# Minibinder variants against a DNA-binding protein

Target, a DNA-binding protein or one domain of it: MSTNHQTQVLTHLKTGKTLTQAEAIHHFDCYRLSAVVERLRKQGHDIVTHSEPNLNGKGTHARYELKEVQS

Starting design, a 92-residue minibinder: MDYSELERETTAEEAIKILDELVENPDEDYVPFVEIFVDDEPVARSIPKFGKEGFKNARDVVKEIRKKYAGRDIRAALDFVPAEYLRAYLLR

Here is the predicted structure of the unmutated complex.
């Protein structure tokens, strides 16, 4: 497990991109995105969770977005 | 079920309540990934598996840590990955 997942996820979100757990596995080998998001929230980052439909149309998953402080 | 609401860090007690329900009514379209923290330090992770066994593994590790660290601040991070995404990742 990489100890730099917080940095990787935060950098990704700061570019205006969103992130799901599946994408975190793919891009960062990060299997615990909810723990990373919680740590980023404790650091003061305003991260919003969106409910997103699965590709097969059956069920949902979380998609995370960092709300920008300024445009 | 709306798994976006369940993908969060919560108490051991709440995690067990959620996982007990999912073990009884498993949704094999998801694979649970769980990590447990005691006093904000990671101490354990579930072994992810497809099907009902994955939910049992997740619940069992939370119960084990709750028993081992009774009285401490125990948090569980819950993540639910669609099985089809995980299979696609493994085949890439």
């Amino acid at each position: 497990m990489s100890t730099n997942h917080q940095t990787q996820v935060l950098t990704h979100l700061k570019t205006g991109k969103t992130l799901t757990q599946a994408e975190a596995i793919h891009h960062f080998d990060c299997y615990r995105l909810s723990a990373v998001v919680e740590r980023l929230r404790k650091q003061g980052h305003d991260i919003v969770t969106h409910s997103e439909p699965n590709l097969n149309g059956k069920g949902t998953h979380a998609r995370y977005e960092l709300k920008e402080v300024q445009s | 079920m709306d798994y976006s609401e369940l993908e969060r860090e919560t108490t051991a007690e709440e995690a067990i309540k959620i996982l007990d329900e999912l073990v009884e009514n498993p949704d094999e379209d998801y694979v649970p990934f769980v990590e447990i923290f005691v006093d904000d330090e990671p101490v354990a992770r579930s072994i992810p598996k497809f099907g009902k066994e994955g939910f049992k593994n997740a619940r069992d590790v939370v119960k084990e840590i709750r028993k081992k660290y009774a009285g401490r601040d125990i948090r569980a991070a819950l993540d639910f990955v669609p099985a089809e995404y995980l299979r696609a990742y493994l085949l890439r």

The binder's sheet lay against target Tyr31, Arg32 and the helix bearing Ser34, Ala35, Glu38 and Arg39. Its N-terminal loop ran along target Ser51, Thr60, Ala62 and Tyr64, and its third helix faced target Ala22, Ile25 and His26. All structures and binding changes here were computed from predicted interfaces, and none was measured.

## Arg45Glu

Binder Arg45, on strand 3, rested against target Arg32 despite their shared positive charge. With glutamate there, predicted binding was reduced relative to the starting design. The model could not place this variant reliably, so no contacts explain why a seemingly complementary charge fared worse.

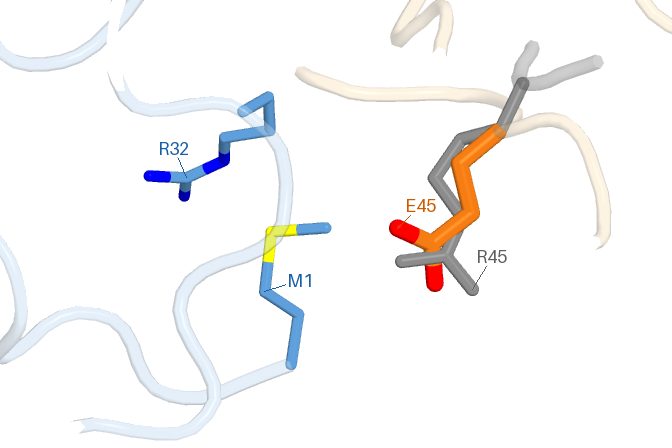
Binder Arg45Glu, with the old side chain in gray, the new one in orange, and target Met1 and Arg32 in blue. Here and below, any dashes link polar atoms that lie close in one sampled model; the description keeps to bonds found in a majority of the models.

## Asp29Asn

Binder Asp29, in a loop, grazed target Lys58. The neutral amide left predicted binding about the same, and the starting design remained the current lead. Asn29 brushed target Asn56 instead, suggesting that one marginal contact had replaced another.

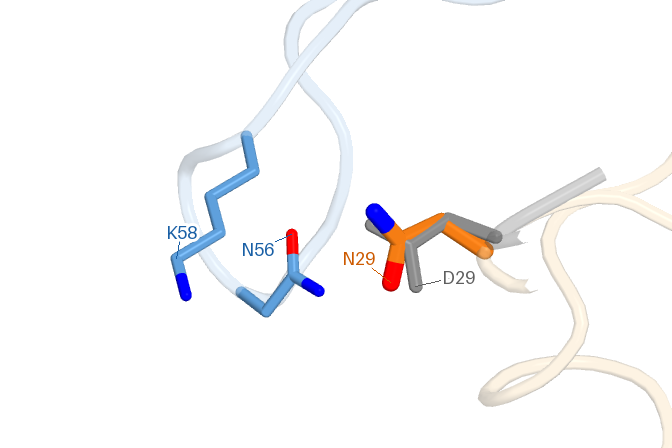
Binder Asp29Asn with target Asn56 and Lys58.

## Asp40Tyr

The binder's loop residue Asp40 formed a salt bridge with target Arg39. The tyrosine variant came out far behind in the prediction. No dependable binding arrangement emerged, plausibly because a bulky neutral ring could not replace the charge pair.

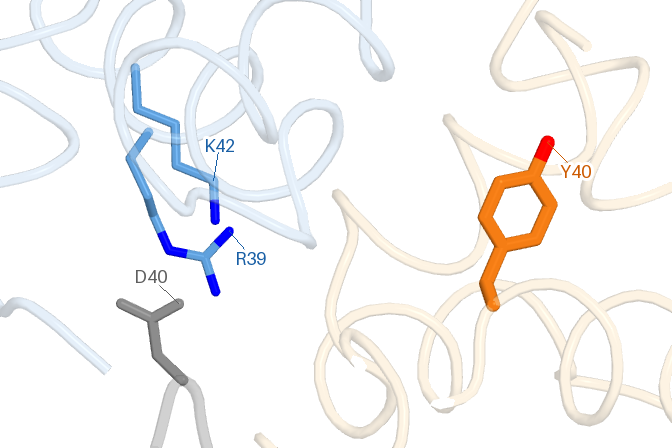
Binder Asp40Tyr, laid onto the earlier design's pose, with target Arg39 and Lys42.

## Ser4Ala

In the binder's N-terminal loop, Ser4 hydrogen-bonded to target Ser51 and lay against both Ser51 and Ala62. Alanine improved predicted binding, and this variant became the current lead. Ala4 gave up that hydrogen bond but nestled among target Ser51, His61 and Ala62. A methyl group may suit this niche because it is easier to shield from water than a hydroxyl.

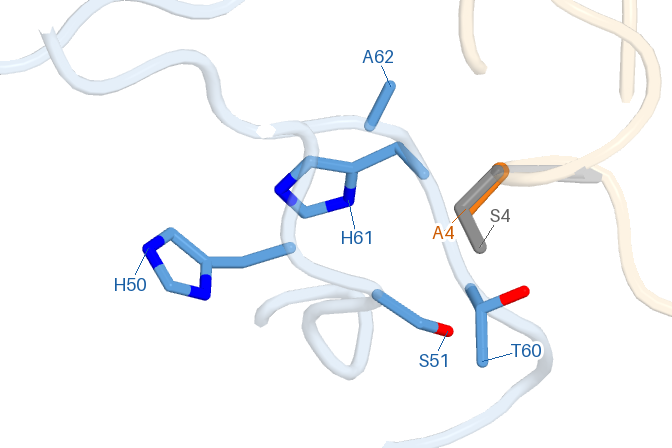
Binder Ser4Ala with target Ser51, Thr60, His61 and Ala62.

## Asp40Tyr on the Ser4Ala background

In the current lead, binder Asp40 still paired with target Arg39. Predicted binding was again greatly reduced by tyrosine. The complex was once more uncertain, which supported the inference that this position needs its acid.

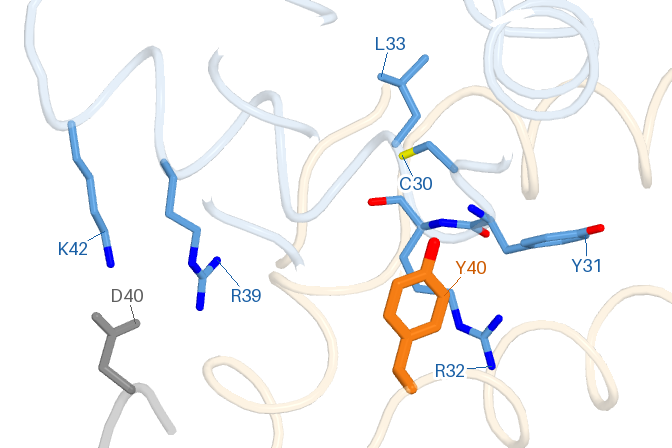
Binder Asp40Tyr, overlaid on the earlier design's pose, with target residues including Arg32, Arg39 and Lys42.

## Val81Ile

Binder Val81, on strand 4, only just reached target Gln21 and Ile25. Isoleucine came out ahead in the prediction, making Ser4Ala + Val81Ile the current lead.

Ile81 settled against target Ile25 and Tyr31, so its extra carbon probably filled a hydrophobic gap. Elsewhere, binder Pro48 met target Tyr31, binder Tyr85 reached target Ile25, and binder Asp40 gained a salt bridge to target Lys42. Binder Glu84 lost its hydrogen bond to target Asn56.

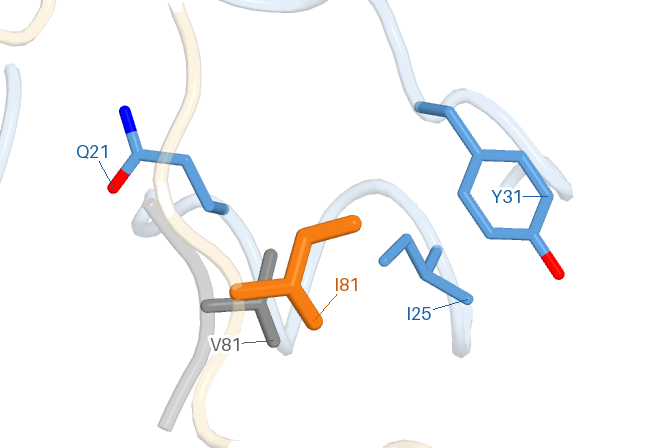
Binder Val81Ile with target Gln21, Ile25 and Tyr31.

## Asp2Leu

Near the binder's N terminus, Asp2 hydrogen-bonded to target Ser51 and Thr60. Leucine sharply reduced predicted binding. It found no stable partner, while binder Ala4 lost its backbone hydrogen bond to target Thr60 and binder Tyr85 left target Ile25. The carboxylate had likely helped pin the loop to the target's hydroxyls, which a hydrocarbon cannot do.

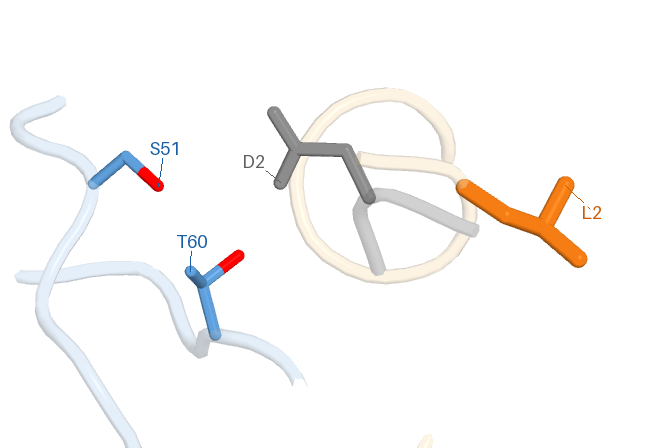
Binder Asp2Leu with target Ser51 and Thr60.

## Glu7Met

Binder Glu7, in the same loop, hydrogen-bonded to the backbone of target Ala62 and, through its own backbone, to target Tyr64. Methionine came out roughly level in the prediction and was not kept.

Met7 leaned on target Gln21, and binder Asp79 gained a hydrogen bond to the backbone of target Leu33. These gains may have offset the loss of Glu7's bonds, of binder Ala4's backbone bond to target Thr60, and of binder Asp29's salt bridge to target Lys58.

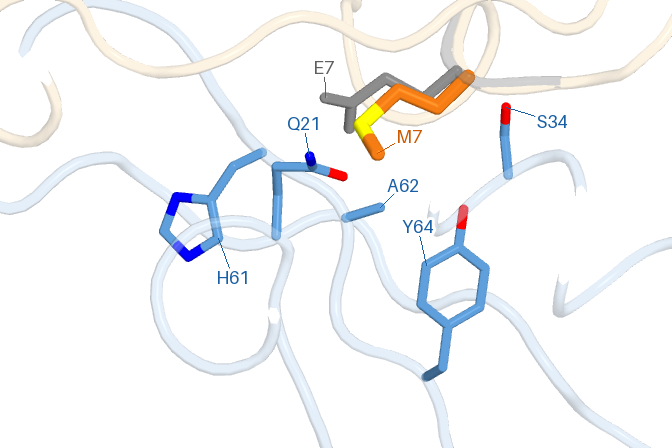
Binder Glu7Met with target Gln21, Ala62 and Tyr64.

## Asp79Trp

On strand 4, binder Asp79 sat against target Gln21 and Ser34, hydrogen-bonding to the serine's side chain and backbone. Tryptophan fell far behind the current lead in the prediction. The model found no convincing fit, probably because the large ring crowded this polar site and could not accept those bonds.

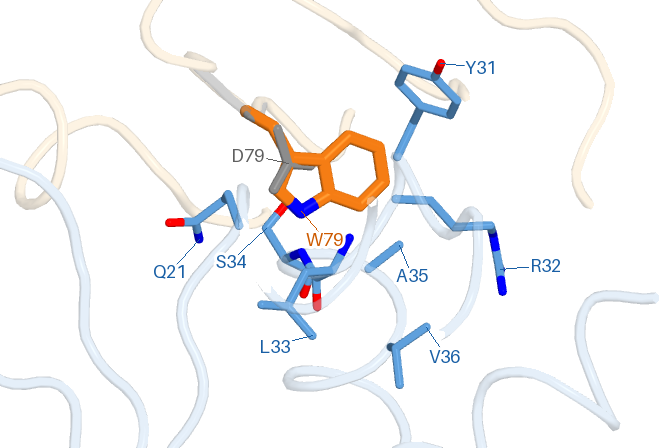
Binder Asp79Trp, laid onto the earlier design's pose, with target Gln21 and Tyr31 through Val36.

## Tyr3Val

Binder Tyr3, in the N-terminal loop, held target Thr60 through a backbone hydrogen bond. Predicted binding was much reduced with valine.

Val3 made no lasting contact. Binder Ala4 lost its hold on target Thr60 and His61, and binder Glu7 its bond to target Ala62, although the binder's third helix gained contacts with target Leu55 and Asn56. The β-branched valine may have changed the loop's shape.

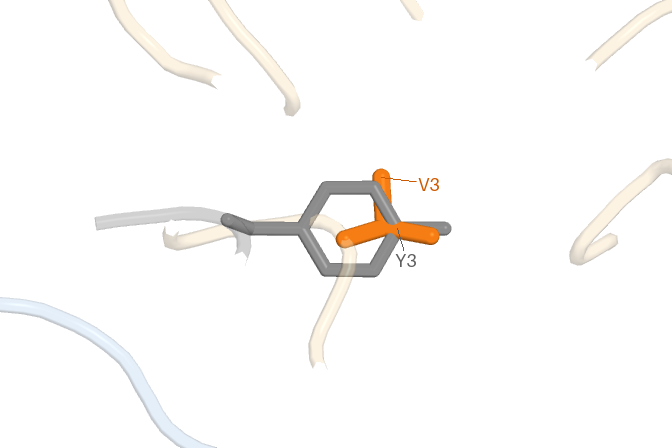
Binder Tyr3Val, with the old binder laid onto the new pose and no target residue near enough to draw.

## Leu78Tyr

Binder Leu78, on strand 4, made a backbone hydrogen bond to target Ser34. The prediction put the tyrosine variant far behind, and its placement on the target was unresolved. A backbone contact alone does not explain this, but the larger ring may have disturbed the binder's own packing beside Asp79.

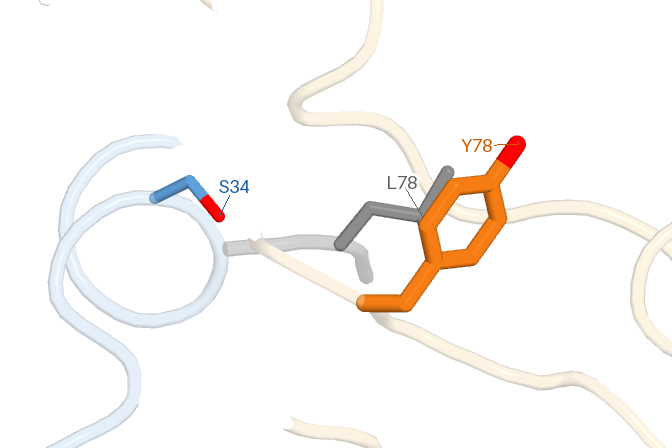
Binder Leu78Tyr with target Ser34.

## Tyr85Phe

On helix 3, binder Tyr85 lay against target Ala22 and Ile25. Removing its hydroxyl improved predicted binding, and Ser4Ala + Val81Ile + Tyr85Phe became the current lead.

Phe85 kept those contacts and added target His26, suggesting that a plain ring fitted this largely nonpolar patch better. Binder Ala4 also gained packing against target Thr60, while hydrogen bonds from binder Asp2 to target Ser51 and from binder Tyr3 and Tyr30 to target Thr60 dropped out in this comparison.

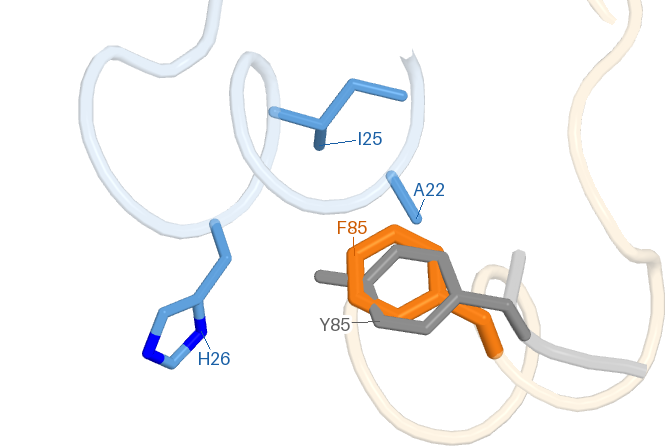
Binder Tyr85Phe with target Ala22, Ile25 and His26.

## Tyr89His

A turn further along, binder Tyr89 covered target Ile25 and His26 and hydrogen-bonded to target Asp29 and the Ile25 backbone. Histidine came out behind in the prediction. It retained only the packing against Ile25, and binder Asp79 lost touch with target Arg32. The shorter side chain probably could not reach tyrosine's polar partners.

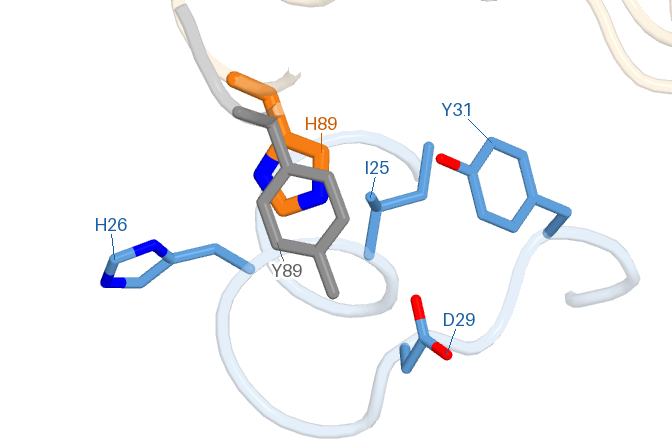
Binder Tyr89His with target Ile25, His26, Asp29 and Tyr31.

## Glu9Gln

Binder Glu9, on strand 1, formed a salt bridge with target Arg39 while touching the like-charged target Glu38. Glutamine reduced predicted binding by a wide margin. No well-defined complex remained, suggesting that attraction to Arg39 had outweighed any repulsion from Glu38.

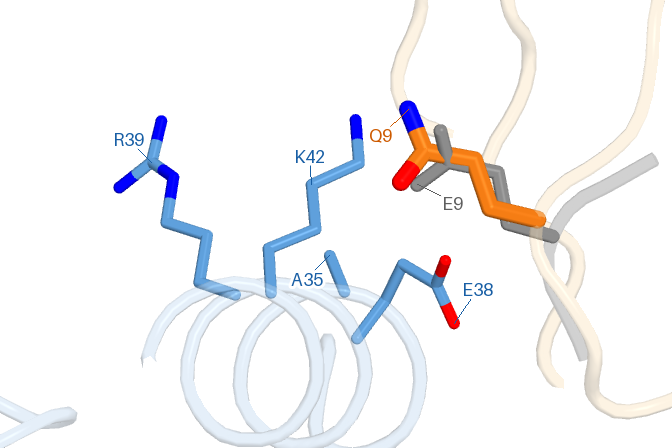
Binder Glu9Gln with target Ala35, Glu38, Arg39 and Lys42.

## Glu7Arg

In the current lead, binder Glu7 lay against target Ala62 and kept its hydrogen bonds to that residue's backbone and to target Tyr64. Arginine came out far behind in the prediction, and the binder could not be positioned with confidence. Since methionine had been tolerated earlier, the likelier cause was arginine's length or its positive charge near a basic surface, rather than loss of the acid.

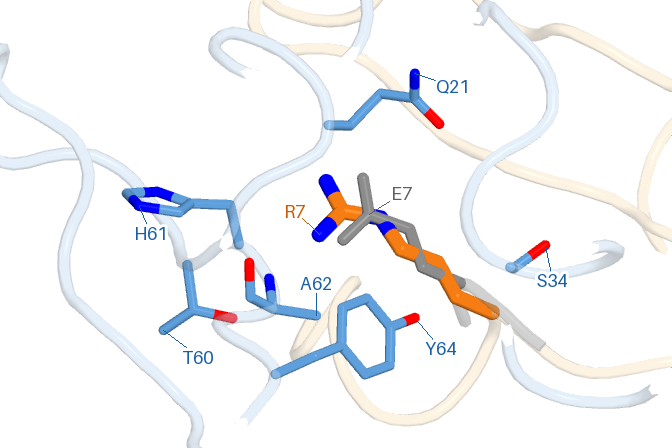
Binder Glu7Arg with target Gln21, Ser34, Ala62 and Tyr64.

## Asp79Glu

Binder Asp79 touched target Arg32 and hydrogen-bonded to target Gln21, Ser34 and the backbones of Leu33 and Ser34. Lengthening it by one methylene greatly reduced predicted binding.

Glu79 still bonded to Gln21 and Ser34, but its backbone partners became target Ser34 and Ala35, and the binder shifted. Binder Ile81 and Glu84 gained contacts with target Gln21 and Leu55, respectively, while binder Asp2 and Ala4 lost contacts around target Ser51 and Thr60. The extra length apparently preserved local bonding at the N-terminal loop's expense.

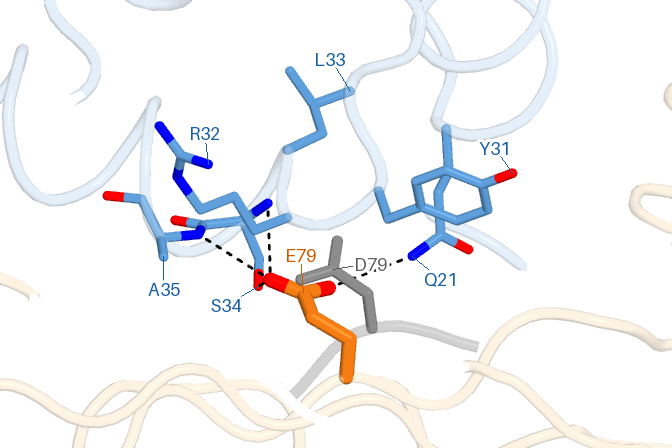
Binder Asp79Glu with target Gln21 and Tyr31 through Ala35.

## Ser4Ala + Val81Ile + Tyr85Phe

This combination was the best design overall and came out far ahead of the start in the prediction.

Final sequence: MDYAELERETTAEEAIKILDELVENPDEDYVPFVEIFVDDEPVARSIPKFGKEGFKNARDVVKEIRKKYAGRDIRAALDFIPAEFLRAYLLR

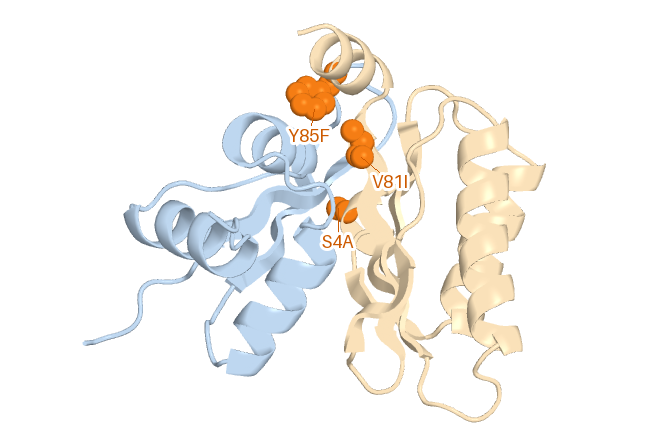
The whole final complex, with the target pale blue, the binder pale orange, and binder Ala4, Ile81 and Phe85 as orange spheres.

The predictions favored precisely placed acids on the binder: aspartate at 79 where the target helix begins at Leu33 and Ser34, Glu9 and Asp40 facing target Arg39, and Asp2 beside target Thr60. They also favored modest nonpolar refinements, with alanine at binder position 4 against target Ser51 and His61, and isoleucine at 81 and phenylalanine at 85 around target Ile25. Tyrosine at binder position 89 edged that patch with both packing and hydrogen bonds.

The predictions disfavored removing those acids, enlarging binder position 79 even with its charge intact, and placing arginine at 7, glutamate at 45 or histidine at 89. They also favored keeping binder Tyr3 and Leu78, whose side chains mattered even though they met the target through their backbones.